The target is a DUF6894 family protein from Microvirga massiliensis.

Target sequence: MARFYFHLVGAHDVIPDKDGLEVGSLAETLAEVLKAIEELRRDNPSTSTEWRGWRLDVADQSGAVAFSINLDRFLQ

Starting nanobody, numbered sequentially along the chain: QVQLQESGGGLVQAGGSLRLSCAASGRTSYIYAMGWFRQAPGKEREFVAAINLETGSTYDADSVKGRFAISRDNAKNTVYLQMNSLKPEDTAVYYCAASLVEGGFGNLELYTYWGQGTQVTVSS

The two are predicted to dock like this:
């Protein structure tokens, strides 16, 4: 189990995740993030325009980024 | 949905060359990077090479550096692995993989889509 933090990073803004989430592995974390992205996209059609230029940084407790997802790549 | 299809595997003598190809289809615009991994019998799957499809930057495992080269076609939905100076220890099933994320290009846990694999056998 490890705690990861899910920060939203835009061109001029950062929305930090101060709480984080305990997950079992990096693979499980990625799977859950991709699922969450699809659910948010499906439930809110305006996300396709609001996500332009944003990325999700998934960081460990030290602040090191394990991976990043450019959210606009998941738009139609 | 992204589907990956490898080709180009086979039997080759030590010192020889092979070129592997991997064609991506489906929602290929989602793919950030593509890579090659390999797995010899009784061993764990290991990183071979990856390419960032946006920038063309390449990354090679130390064990193949200088002998293998990954590249992409102009359409950015096919990648190639040029394998030169092959050794018997290069014998493995080679898997193409696609990542939807930036970072961790050598970490198989971050690749979401995988091909079925193609066998490369290097005889001594």
């Amino acid at each position: 189990m490890a705690r990861f933090y899910f920060h939203l990073v835009g061109a001029h803004d950062v929305i930090p995740d101060k709480d984080g989430l305990e997950v079992g592995s990096l693979a499980e974390t990625l799977a859950e993030v991709l699922k969450a992205i699809e659910e948010l996209r499906r439930d809110n059609p305006s996300t396709s325009t609001e996500w332009r230029g944003w990325r999700l940084d998934v960081a460990d407790q030290s602040g090191a980024v394990a991976f990043s997802i450019n959210l606009d790549r998941f738009l139609q | 949905q992204v589907q990956l299809q490898e080709s180009g595997g086979g039997l080759v003598q030590a010192g020889g060359s092979l070129r592997l190809s991997c064609a991506a289809s489906g929602r290929t615009s989602y793919i950030y990077a593509m890579g090659w991994f390999r797995q010899a019998p009784g061993k764990e799957r290991e990183f071979v090479a990856a390419i960032n499809l946006e920038t063309g930057s390449t990354y090679d495992a130390d064990s193949v550096k200088g002998r293998f080269a990954i590249s992409r076609d102009n359409a950015k939905n096919t990648v190639y692995l040029q394998m030169n100076s092959l050794k018997p220890e290069d014998t493995a099933v080679y898997y193409c993989a696609a990542s939807l994320v930036e970072g961790g290009f050598g970490n198989l846990e971050l690749y979401t889509y995988w091909g079925q694999g193609t066998q490369v056998t290097v005889s001594s």

All structures and binding effects here are computed, not measured.

Is predicted binding worse or better with Tyr32Trp, Glu54Trp and Leu110Ile in the binder? Tyr32 and Glu54 rest against target Arg73, Glu54 forming a salt bridge, while Leu110 meets target Leu26 and Phe67. Far worse, so the starting design remains the incumbent, the best so far. No reliable pose emerges. Tryptophans may crowd Arg73, but the changes cannot be judged separately.

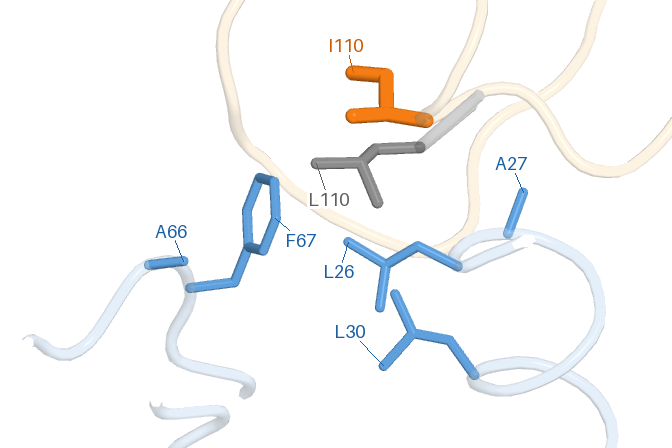
Leu110Ile near target Leu26 and Phe67, with the old side chain gray, the new one orange and target residues blue. These views use one predicted model apiece and draw its polar contacts as dashes; the discussion ignores those that don't recur across predictions.

Would you expect Val101Arg to strengthen, weaken or preserve binding? Val101, in the binder's CDR3 loop, nestles against target Leu30, Phe67 and Ile69. It weakens binding, by this estimate, and is dropped. The binder's placement becomes uncertain, probably because a long, charged side chain suits this hydrophobic patch poorly.

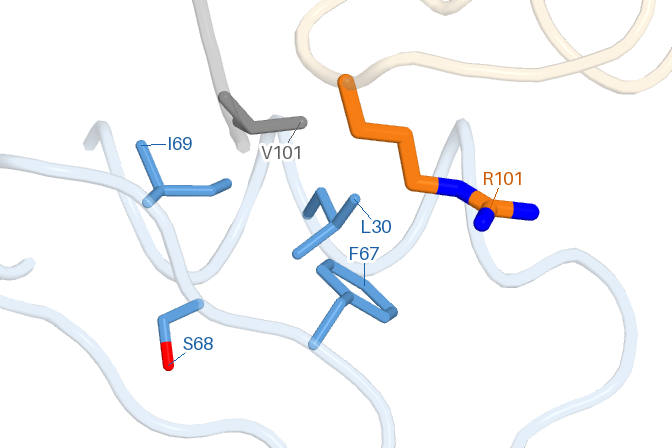
Val101Arg near target Leu30, Phe67 and Ile69.

Does Arg27Ile leave predicted affinity intact? Arg27, in the binder's CDR1, sits near the like charge of target Arg41. Yes, affinity is about the same, and the incumbent stays. Isoleucine makes no lasting contact, and removing the possible repulsion apparently gains little.

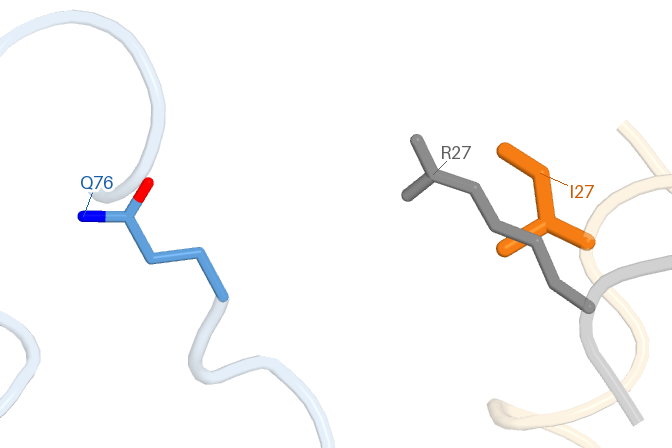
Arg27Ile near target Gln76.

Is modelled binding worse or better with Arg27Lys, which keeps the positive charge of that neighbour of target Arg41? Neither; it is essentially unchanged, and lysine is not adopted. It only grazes target Glu38, so this position seems to contribute little for now.

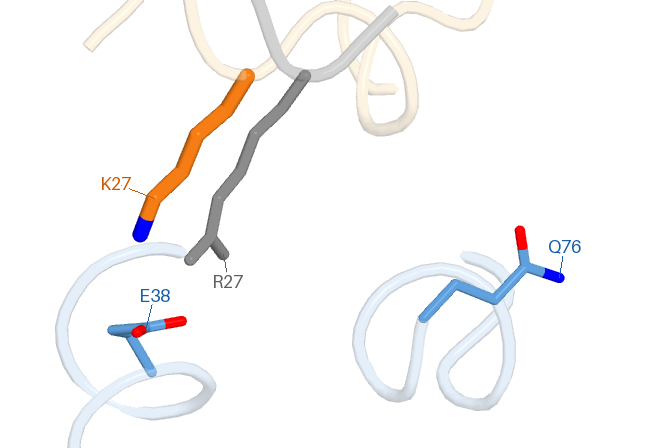
Arg27Lys near target Glu38 and Gln76.

What is your estimate for Ser29Pro, Leu100Tyr and Gly103Tyr together? Binder Ser29 has a backbone hydrogen bond to target Arg73, Leu100 leans on target Leu34, and Gly103 brushes target Ala66. Predicted binding weakens, and the set is discarded. With no dependable pose, we can only suspect that proline constrains CDR1 or that the tyrosines lack room.

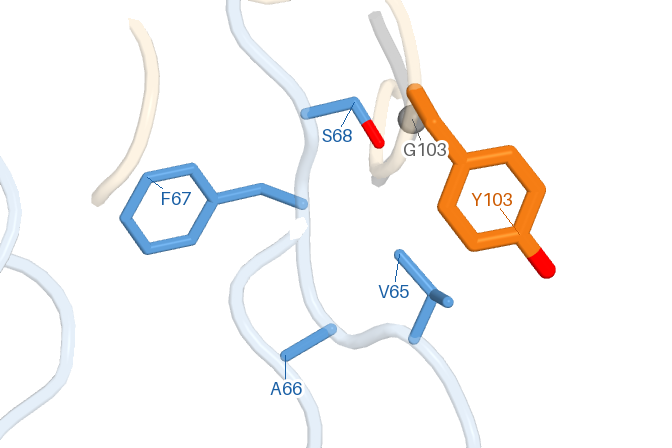
Gly103Tyr near target Ala66, Phe67 and Ser68.

Does affinity survive Val101Leu, at the binder's contact with target Leu30, Phe67 and Ile69? No, predicted affinity drops steeply, and valine stays. The model finds no convincing pose. Leucine is hydrophobic too, so this result and the arginine one suggest that the patch needs valine's compact shape.

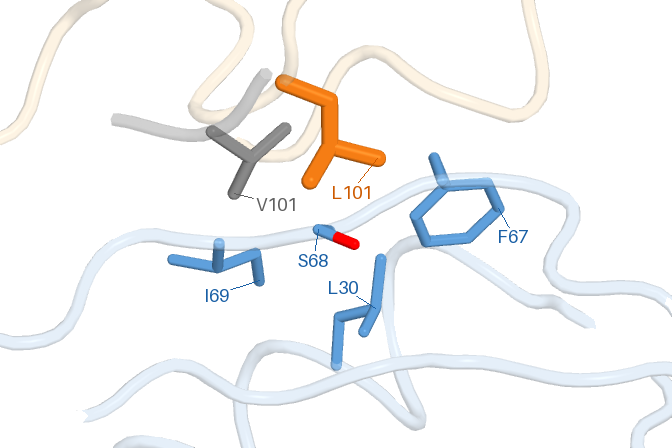
Val101Leu near target Leu30, Phe67 and Ile69.

Is computed binding worse or better with Tyr30Phe, Ile31Met, Leu100Glu and Gly103Tyr? Binder Tyr30 and Leu100 lie against target Phe74 and Leu34, respectively, while Ile31 and Gly103 skim target Arg73 and Ala66. Far worse, and none is kept. The pose is unresolved. Putting a charge against a leucine could be costly, although this trial does not isolate it.

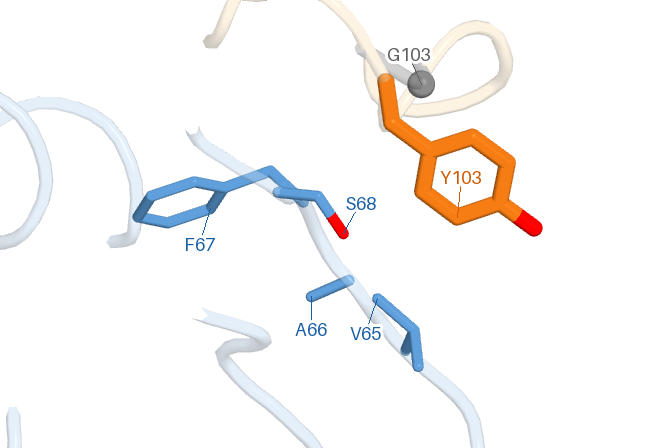
Gly103Tyr beside target Val65, Ala66, Phe67 and Ser68.

Would Ser29Arg, Tyr30Gly and Tyr32Phe strengthen, weaken or preserve binding? These CDR1 residues hold the binder against target Arg73 and Phe74. They weaken it greatly, by this estimate, and are rejected. No trustworthy pose remains. Glycine offers Phe74 no side chain, and the added arginine may repel Arg73.

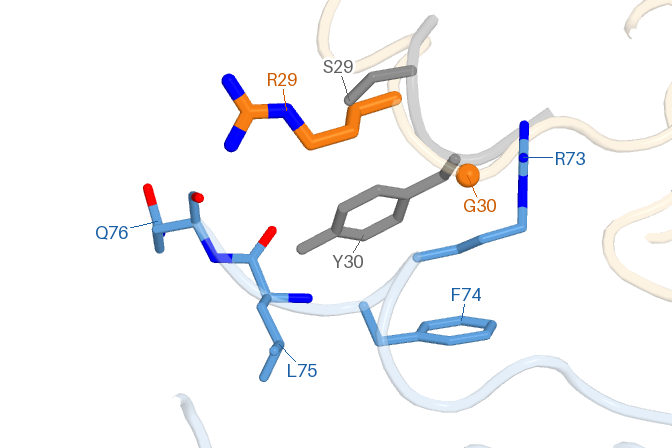
Ser29Arg and Tyr30Gly, overlaid on the earlier design's pose, near target Arg73 and Phe74.

Do Ser29Thr, Tyr30Asp, Ile31Glu and Leu110Arg leave affinity intact? The binder's original residues at 29 to 31 meet target Arg73 or Phe74, and Leu110 meets target Leu26 and Phe67. No, predicted affinity falls sharply, and the incumbent stands. The complex has no clear arrangement, plausibly because charges replace side chains that cover hydrophobic surface.

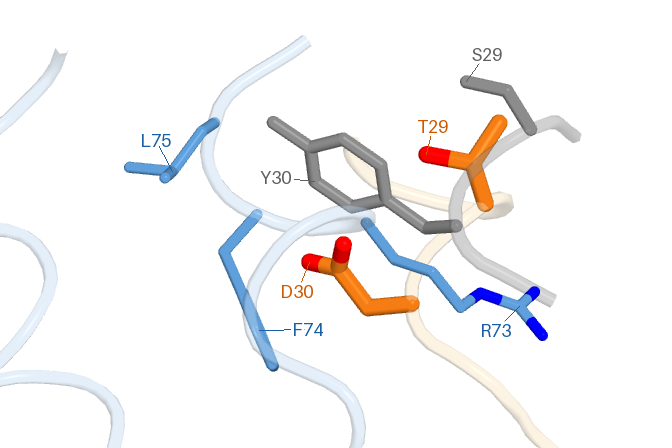
Tyr30Asp and Ser29Thr near target Arg73 and Phe74.

Is predicted binding worse or better with Phe105Leu, at a CDR3 position with no persistent target contact? Better, and this becomes the incumbent. Leucine also stays clear of the target, but binder Arg27 gains a salt bridge to target Glu38, and binder Thr112 settles against target Leu34. The effect seems indirect, perhaps through the way the loop sits.

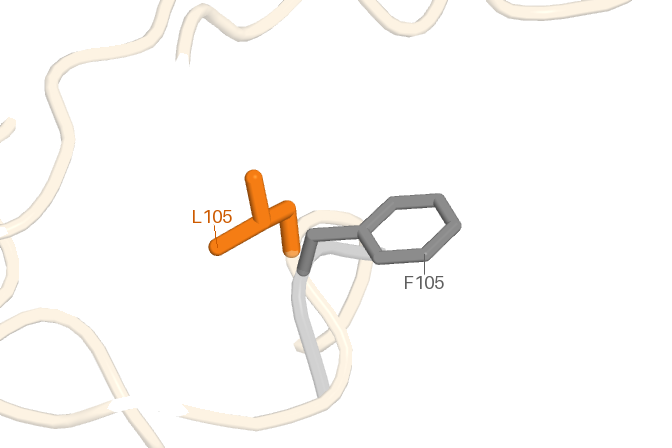
Phe105Leu, with no target residue close enough to show.

What would you estimate for Leu110Tyr, where the binder touches target Leu26 and Phe67? It weakens binding, by this estimate, so leucine stays. Tyrosine keeps those contacts and adds a hydrogen bond to the backbone of target Ala66. An extra bond is no guarantee of improvement, and the ring may simply fit less well.

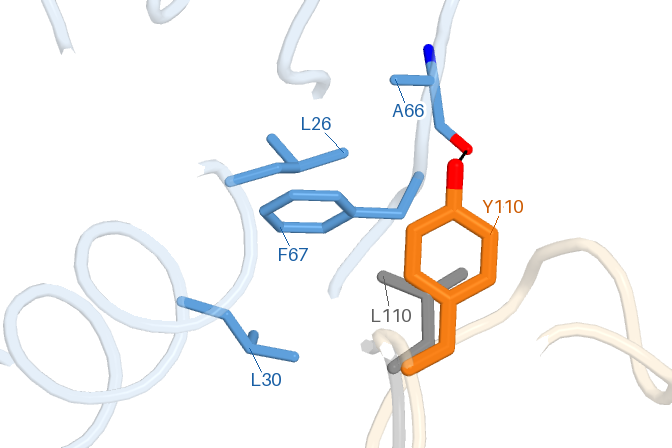
Leu110Tyr near target Leu26, Ala66 and Phe67.

Is affinity preserved with Arg27His, Val101Thr and Glu102Gln? Binder Arg27 now pairs with target Glu38, Val101 occupies the patch around target Phe67, and Glu102 hydrogen-bonds backbone to backbone with target Ser68. No, predicted affinity drops heavily, and all are dropped. The pose is uncertain. Threonine resembles valine in shape but adds a polar hydroxyl, a possible cause alongside a weakened salt bridge.

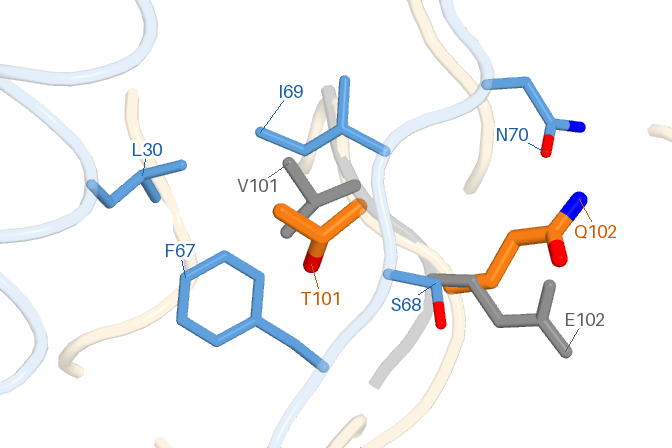
Val101Thr and Glu102Gln near target Leu30, Phe67, Ser68 and Ile69.

Is modelled binding worse or better with Met34Val, Gly104Arg and Gly106Asp? Of these binder residues, only Gly104 reaches the target, just brushing Ala66. Better, and all are carried forward. None of the new residues makes a steady target contact, so contacts do not explain the gain. Replacing glycines might stiffen CDR3.

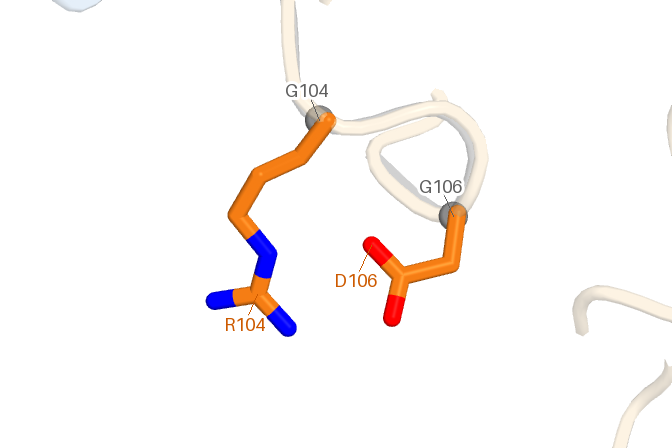
Gly104Arg and Gly106Asp, with no target residue within drawing range.

Would you expect Ser29Asn, Tyr32Arg and Leu110Phe to strengthen, weaken or preserve binding? Binder Ser29 now only grazes target Arg73, Tyr32 lies against it, and Leu110 meets target Leu26 and Phe67. They weaken it, by this estimate, and are not kept. Those contacts persist, and binder Tyr30 gains a hydrogen bond to target Glu38. However, Arg32 puts like charge beside Arg73, and a ring again occupies position 110; either could hurt.

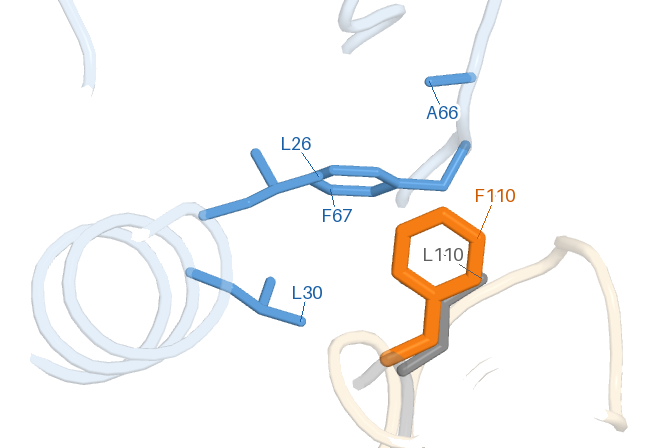
Leu110Phe near target Leu26 and Phe67.

Do Arg27Gly, Tyr30Arg, Tyr32Leu and Leu110Val leave affinity intact? Binder Arg27 pairs with target Glu38, the tyrosines cover target Arg73 and Phe74, and Leu110 rests on target Leu26 and Phe67. No, predicted affinity drops a long way, and the incumbent holds. Arg30 takes over the salt bridge and touches Phe74, but lies near target Arg41. Leu32 still meets Arg73, and Ser29 regains its backbone bond there. Gly27 loses contact and Val110 merely skims target Leu30, so lost packing may outweigh the gains.

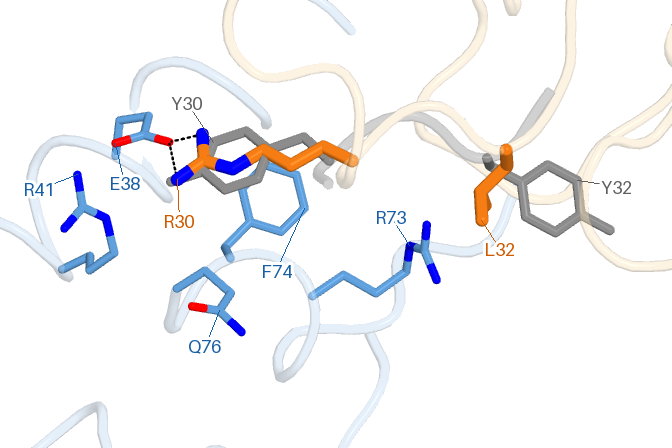
Tyr30Arg and Tyr32Leu near target Glu38, Arg41, Arg73 and Phe74.

Is computed binding worse or better with Ser29Arg, Tyr30Arg, Tyr32Leu and Glu109Leu? The binder's original CDR1 residues here all touch target Arg73, Tyr30 also meets target Phe74, and Glu109 rests on target Ala27. Far worse, and the set is discarded. No reliable pose is found, perhaps because more arginines face a surface that already carries Arg41 and Arg73.

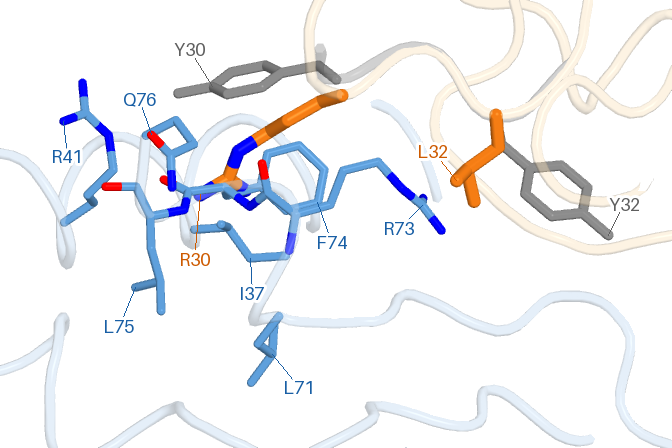
Tyr30Arg and Tyr32Leu, overlaid on the earlier design's pose, near target Arg41, Arg73 and Phe74.

What is your estimate for Tyr30Ile, Asn52Ile, Ser99Met and Thr112Ser? Binder Tyr30 lies on target Arg73 and Phe74, and Thr112 on target Leu34, while Asn52 and Ser99 have no lasting contact. Predicted binding strengthens, giving a new incumbent. Ile30 keeps the tyrosine's partners, Ser112 lightly touches target Leu30 and Leu34, and Ile52 and Met99 stay off the target. Binder Arg27 gains a hydrogen bond to the Phe74 backbone and Ser29 one to target Gln76, while Glu54 loses its salt bridge. CDR1 may sit more favorably, but no single change can take the credit.

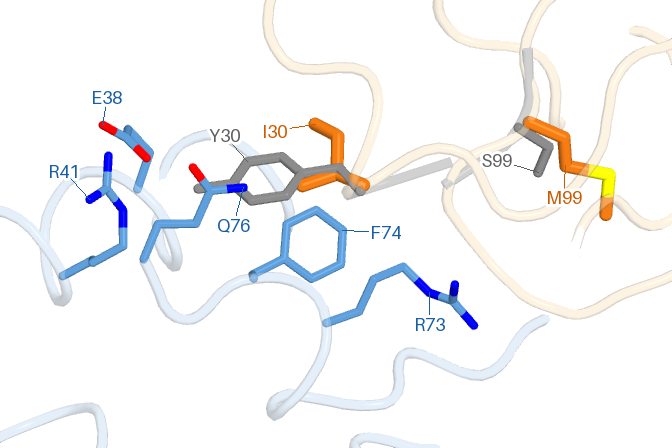
Tyr30Ile and Ser99Met, shown with target Glu38, Arg73, Phe74 and Gln76.

This design is the best overall, carrying Tyr30Ile, Met34Val, Asn52Ile, Ser99Met, Gly104Arg, Phe105Leu, Gly106Asp and Thr112Ser. It is predicted to bind far better than the start, with moderate confidence in its interface.

Final sequence: QVQLQESGGGLVQAGGSLRLSCAASGRTSIIYAVGWFRQAPGKEREFVAAIILETGSTYDADSVKGRFAISRDNAKNTVYLQMNSLKPEDTAVYYCAAMLVEGRLDNLELYSYWGQGTQVTVSS

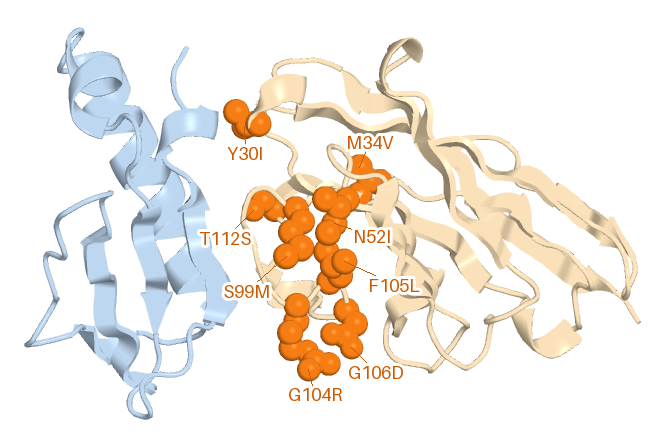
The final complex, with the target pale blue, the binder pale orange and side chains that differ from the start as orange spheres.

The predictions favor a binder whose CDR3 fits the target's hydrophobic surface closely: compact Val101 against Leu30, Phe67 and Ile69, and aliphatic Leu110 against Leu26 and Phe67. Beside them, binder Glu102 pairs through its backbone with target Ser68, and Glu109 rests on target Ala27. Around target Arg73 and Phe74, they favor uncharged packing from binder Ile30, Tyr32 and Leu100, edged by polar links from Arg27 to target Glu38 and from Ser29 to target Gln76.

The predictions disfavor larger side chains at binder position 101 and tyrosine at 110. Less certainly, since these changes came in groups, they disfavor charges at binder positions 29 to 32. Positions that make no direct contact, especially in CDR3, are worth varying, because every predicted gain here includes a change at such a position.